The target is large ribosomal subunit protein uL1.

Target sequence: MLDASQTAEVRHHGKQHHRRHQRSLDKAPERAFVESIEFAFTIKDVDLKNPNNRIKEEIRLPSGRGKEIKVAMFASGEAAEKAKAGGIDVFAPEQIEEMGTNKGMGKKVANRYDFFLSEVPHMGLVGRWLGVILGPRGKMPRPFPVLDPAVVATGLRSTVVVKSGDKMTFHATFGTADQSVDDLTANAMEVYKRVMTRLERGPNNIRSLYIKTTMGPSVKVEVTA

Starting minibinder sequence: MSEEEKRRERGLDIALYFKYYFRDYADPEEALKEFKEALKREYSEEEFKEIEEFLDEEFRKYQ

In silico complex, binder last:
């Protein structure tokens, strides 16, 4: 049901909106105003009070996200140096306690970064001091060894999280208006497939589906079995 | 702080990590199994068994 023409229409609106805004700002970089492109799902006939029916999918976009994704790592020693070389901001283990005791600082850090990594030996500190902050945000570091932080961060930078919580309406970003139509279509197809896999009745659980930019008009997607 | 107290604190801290990392997972039993496998790769069998006691106690709070 998804096709390149629907994606192209929304991408076109995103680029035109960006150009109008750009002309009113002397010397502003064109990229500063590029809008994200996303699905807007409304589902039906699903009991979201049961947590097992809620959607939470980490989806690796085949063509990437089209915007900068900020990654931080809790690390020391060699792992910290590798992370810094990979463009990852590093927080030392001593800073974990500081962030936990100073909630203002901890919340700022939690909001600044899209993803967190951690060396496994520091997971206890993260749980103790940052669990109350990162947990509700869905940003707890994954419980895997990070052998090459740059490689792991590269994968995360092309990953989106689709989460319904207990709501029947949720959004899923799959790119930006700067990306080609083919890239956006590939990303959109991957997101759609993954969400449909989580719905017991697949397309029959969809009340409506739109492709839109954050501020722009939307295009309805016809959902068929 | 004694070495025994340090090991207990580690177990409690990792159990808190489990609580916050896995709280929204659709299948909490699969999440616990997956987390235990990750811990087995990083800790000795003896250390893992100590941590496992705290994880199992935290998991019971979700049932």
């Amino acid at each position: 049901m998804l096709d390149a023409s629907q994606t192209a229409e929304v991408r076109h609106h995103g680029k035109q909106h960006h150009r109008r805004h750009q002309r009113s700002l002397d010397k502003a970089p064109e990229r500063a105003f590029v809008e994200s492109i996303e699905f807007a799902f409304t589902i039906k006939d699903v009991d979201l009070k049961n947590p097992n029916n809620r959607i939470k999918e980490e989806i690796r976009l085949p063509s990437g996200r089209g915007k900068e994704i900020k990654v931080a790592m809790f690390a020391s020693g060699e792992a910290a140096e590798k992370a810094k070389a990979g463009g990852i901001d590093v927080f030392a283990p001593e800073q974990i306690e500081e962030m936990g005791t100073n909630k203002g600082m901890g919340k700022k850090v939690a909001n600044r970064y899209d993803f967190f990594l951690s060396e496994v030996p520091h997971m206890g500190l993260v749980g103790r001091w940052l669990g109350v902050i990162l947990g509700p945000r869905g940003k707890m570091p994954r419980p895997f060894p990070v052998l090459d932080p740059a490689v792991v961060a590269t994968g995360l930078r092309s990953t989106v999280v689709v989460k319904s919580g207990d709501k029947m309406t949720f959004h899923a970003t799959f790119g930006t208006a700067d990306q080609s139509v083919d890239d956006l279509t590939a990303n959109a197809m991957e997101v759609y497939k993954r969400v449909m896999t989580r719905l017991e009745r697949g397309p029959n659980n969809i009340r409506s589906l739109y492709i839109k930019t954050t501020m722009g008009p939307s295009v309805k997607v016809e959902v068929t079995a | 702080m004694s070495e025994e107290e340090k090991r207990r604190e580690r177990g409690l801290d990792i159990a808190l990590y489990f609580k916050y990392y896995f709280r929204d997972y659709a299948d909490p039993e699969e999440a616990l199994k997956e987390f235990k496998e990750a811990l087995k790769r990083e800790y000795s069998e003896e250390e893992f068994k100590e941590i496992e006691e705290f994880l199992d106690e935290e998991f019971r709070k979700y049932q």

All structures and binding outcomes here are computed predictions, with no measured affinities behind them.

The first mutant carries Tyr25Phe, at a binder loop position where tyrosine only grazes the target's Lys56. Predicted binding is about the same. Phe25 makes no lasting contact with the target, which suggests that the hydroxyl contributes little. The starting design remains the current lead.

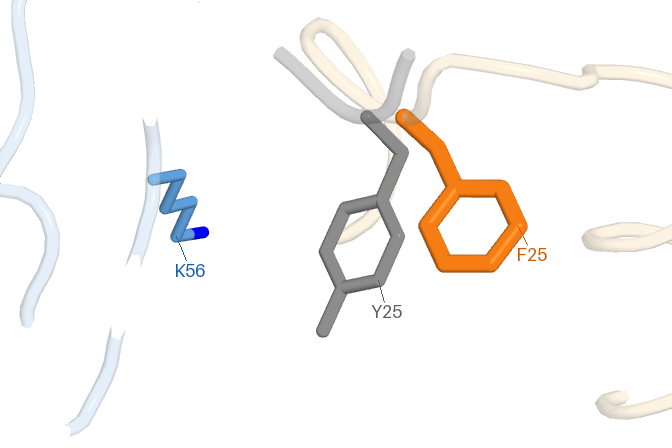
Tyr25Phe is shown with target Lys56, with the old side chain in gray, the new one in orange and the target residue in blue. These views use one predicted model apiece and draw its polar contacts as dashes; a bond that most other predictions lack is treated as absent in the text.

Tyr17Asn changes the binder's first helix, where Tyr17 lies against target Met123, Gly127, Met140, Pro141 and Pro143 and hydrogen-bonds to the Pro141 backbone. This mutant underperforms the current lead in silico and is dropped. No reliable model of its complex emerges. A small, polar amide probably cannot cover the largely nonpolar patch that the ring spans.

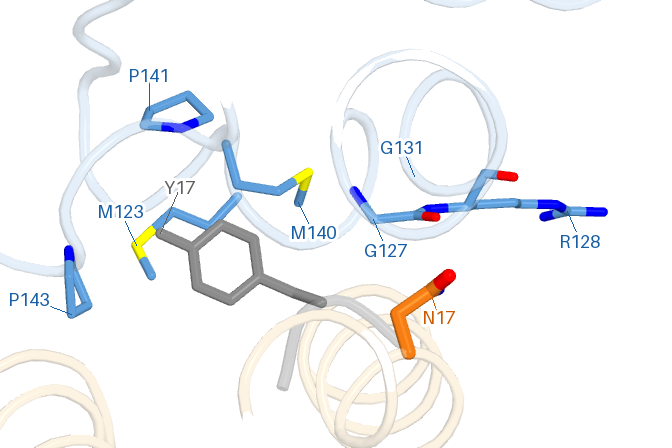
Tyr17Asn is laid onto the earlier design's pose, among target residues including Met123, Gly127, Met140 and Pro141.

One helical turn along, Tyr21Gln replaces a ring that rests on target Met140, Pro141, Arg142 and Pro143. The mutant is expected to be a weaker binder, so Tyr21 stays. Its position on the target is uncertain, but flexible, polar glutamine is likely a poor substitute for a broad aromatic face.

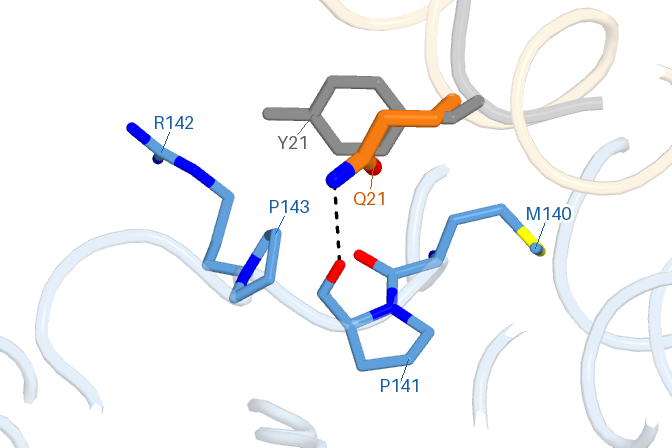
Tyr21Gln appears with target Met140, Pro141, Arg142 and Pro143.

In the binder's second helix, Glu42Gln removes the charge from a side chain touching target Val120. Predicted binding hardly changes, and the edit is not kept. Gln42 reaches target Pro121 as well as Val120, so neutrality and this added contact appear insufficient to make a difference.

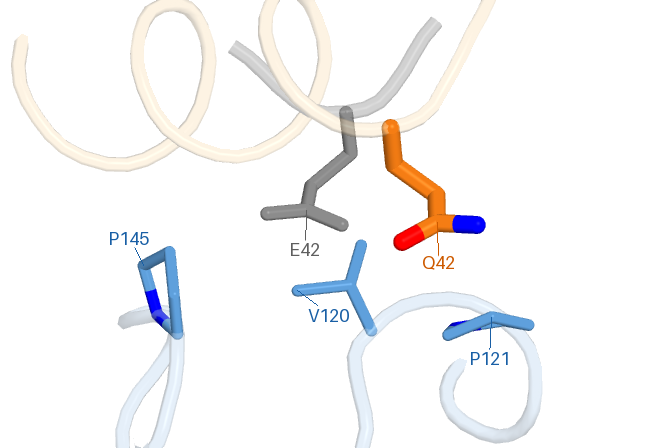
Glu42Gln is shown with target Val120, Pro121 and Pro145.

Tyr20Thr shortens a first-helix residue that contacts target Gly131, Val132, Gly135 and Met140. Predicted binding is weaker, and the current lead stands. The mutant cannot be placed on the target with confidence. Glycines leave a helix backbone exposed for a flat ring to lie on, and threonine is probably too short to do the same job.

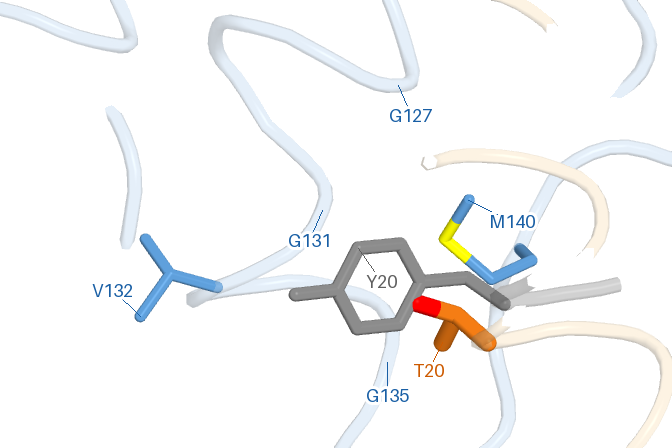
Tyr20Thr is drawn with target Gly127, Gly131, Val132, Gly135 and Met140.

Arg41Leu alters a second-helix residue that just brushes target Phe144. The mutant performs about as well as the current lead in silico and is not adopted. Leu41 settles against target Pro145, a nonpolar contact that seems to bring little net benefit.

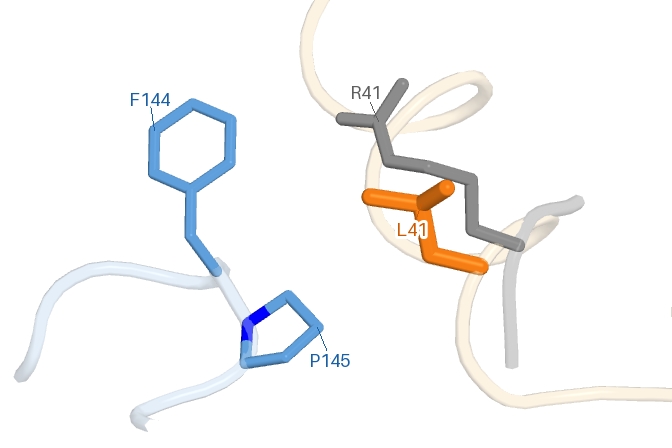
Arg41Leu appears with target Phe144 and Pro145.

Tyr17Leu puts an aliphatic side chain in place of the ring that spans target Met123, Gly127, Met140, Pro141 and Pro143. A weaker binder is expected, and the edit is discarded. As with asparagine, the modelled complex is unreliable. Hydrophobicity alone apparently does not satisfy this site, which may need the size and flatness of a ring.

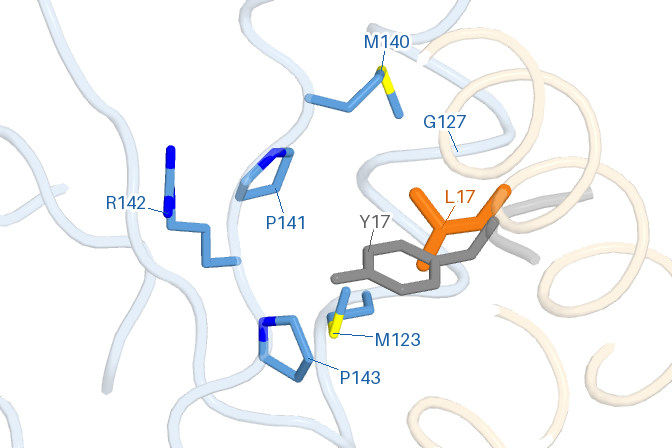
Tyr17Leu is shown among target residues including Met123, Gly127, Met140 and Pro141.

Glu42His exchanges the second-helix carboxylate beside target Val120 for an imidazole. This mutant outperforms the starting design in silico and becomes the current lead. His42 contacts target Val120 and Pro121. Glutamine reaches the same residues without benefit, so the gain may come from how a compact, mostly uncharged ring fits against them.

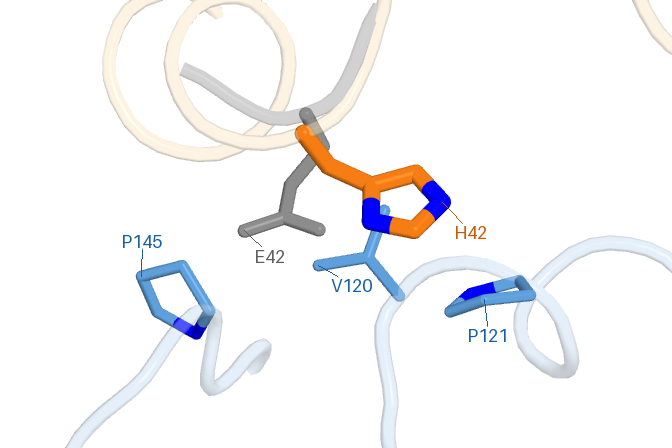
Glu42His is drawn with target Val120, Pro121 and Pro145.

Tyr17Phe removes a hydroxyl from the first helix. In the current lead, Tyr17 touches target Met123, Val126, Gly127, Met140 and Pro141 and hydrogen-bonds to the Pro141 backbone. Predicted binding is stronger, and the edit is carried forward alongside His42. Phe17 loses the hydrogen bond but keeps the same packing partners. Taken with the asparagine and leucine mutants, this points to the ring as the useful feature. The hydrogen bond may not repay the cost of stripping water from the hydroxyl.

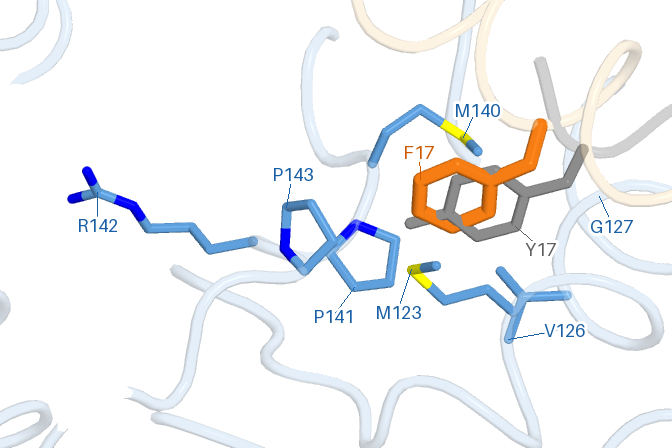
Tyr17Phe appears among target residues including Met123, Val126, Gly127, Met140 and Pro141.

His42Arg places a long, positively charged side chain where the binder's histidine meets target Val120 and Pro121. The mutant is expected to be a far weaker binder, so His42 is retained. Arg42 touches the same residues, but the interface changes elsewhere. Binder Glu9, Phe35 and Tyr43 lose their packing against target Arg128, Met123 and Val120, respectively, while binder Tyr21 gains a contact with target Arg142. Accommodating a bulky charged group at this nonpolar spot may shift the whole binder.

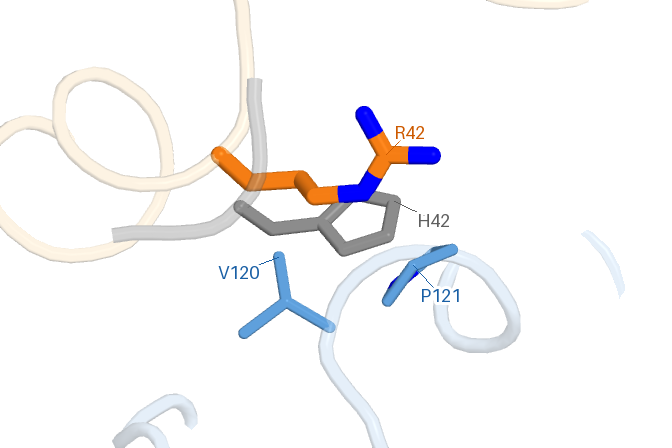
His42Arg is shown with target Val120 and Pro121.

At the end of the first helix, Asp24Met replaces an acidic residue that lies against target Lys56. The mutant outperforms the current lead in silico and takes its place. Met24 instead contacts the target loop at Gly138, Lys139 and Met140. Its long, flexible side chain plausibly extends the nonpolar packing that the binder's rings already form around target Met140.

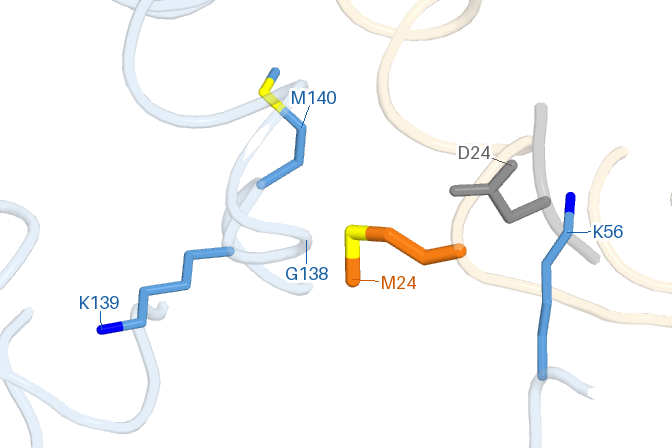
Asp24Met is drawn with target Lys56, Gly138, Lys139 and Met140.

Ala38Leu enlarges a second-helix residue that sits against target Pro143. Predicted binding is weaker, and alanine stays. Leu38 touches target Val120 as well as Pro143, so the contacts alone do not explain the loss. One possibility is that leucine crowds a space suited to a methyl group.

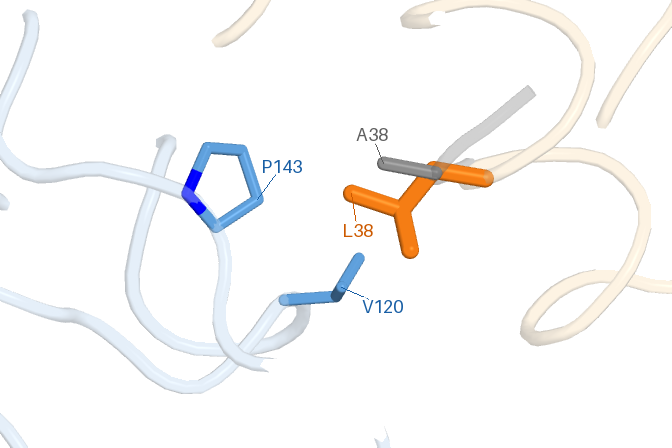
Ala38Leu appears with target Val120 and Pro143.

Ala26Ser adds a hydroxyl to a binder loop residue in marginal contact with target Lys56. The prediction is essentially unchanged, and the edit is left behind. Ser26 sits more firmly against that lysine, and binder Arg41 picks up target Val146, but these contacts seem to matter little.

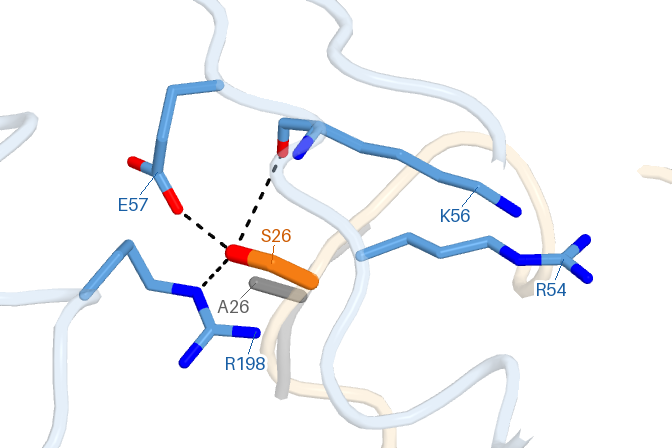
Ala26Ser is shown with target Arg54, Lys56, Glu57 and Arg198.

Leu39Pro changes a second-helix residue that only skims target Val120 and Met123. This mutant underperforms by a wide margin in silico and is rejected. It has no dependable modelled position on the target. Proline lacks the backbone amide hydrogen that helical bonding requires, so damage to the binder's fold is a likelier cause than the loss of such light contacts.

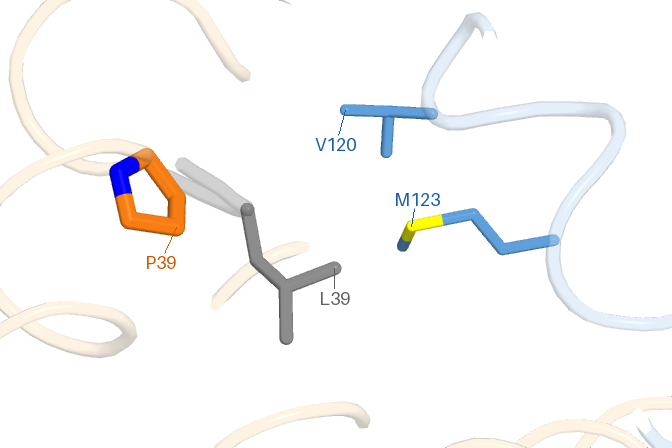
Leu39Pro is laid onto the earlier design's pose, with target Val120 and Met123.

Met24Leu substitutes a branched side chain for the binder methionine lying along target Gly138, Lys139 and Met140. The mutant is expected to be a weaker binder, and Met24 remains. Of those partners, Leu24 keeps only Gly138, and binder Tyr20 also loses its contact with target Val132. Methionine's advantage over both aspartate and leucine therefore seems to depend on reach and flexibility as well as nonpolar character.

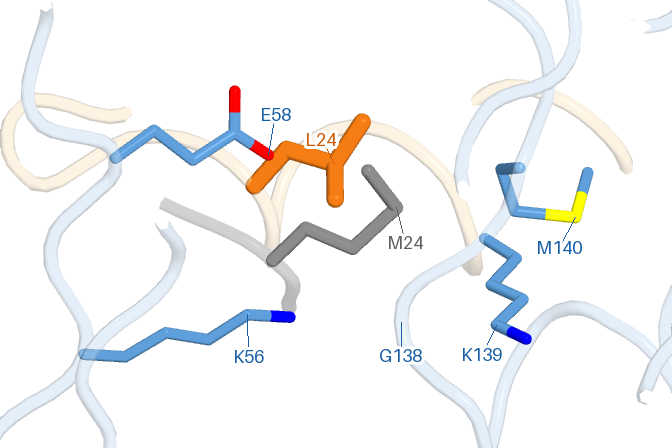
Met24Leu is drawn with target Lys56, Glu58, Gly138, Lys139 and Met140.

The best design overall is Tyr17Phe + Asp24Met + Glu42His. Its interface is modelled with confidence, and its predicted binding is far stronger than that of the starting design.

Final sequence: MSEEEKRRERGLDIALFFKYYFRMYADPEEALKEFKEALKRHYSEEEFKEIEEFLDEEFRKYQ

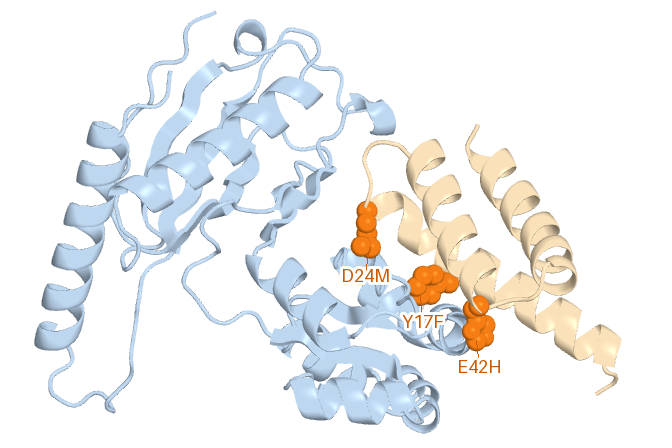
The final complex is shown with the target in pale blue, the binder in pale orange and the side chains of Tyr17Phe + Asp24Met + Glu42His as orange spheres.

Against this target, the predictions favor a binder that covers the largely nonpolar surface formed by the target's helical residues from Val120 to Gly135 and its loop from Gly138 to Pro143. Aromatic rings at binder positions 17, 20 and 21 carry the center of the interface, with phenylalanine preferred at 17 and tyrosine serving at the other two. Position 24 favors methionine, which reaches along the target loop. In the second helix, position 42 favors histidine against target Val120 and Pro121, and position 38 favors alanine over leucine. Binder Glu9 and Asp13 form modelled salt bridges with target Arg128, and binder Leu16, Phe35 and Tyr43 add packing, although no edit tests these positions.

The predictions argue against replacing the central rings with smaller, nonaromatic side chains, and against leucine in place of Met24, added bulk at 38, arginine at 42 or proline within the second helix. Extra contacts from binder positions 26 and 41 bring no clear predicted gain, so a close fit on the nonpolar surface appears to matter more than simply touching more of the target.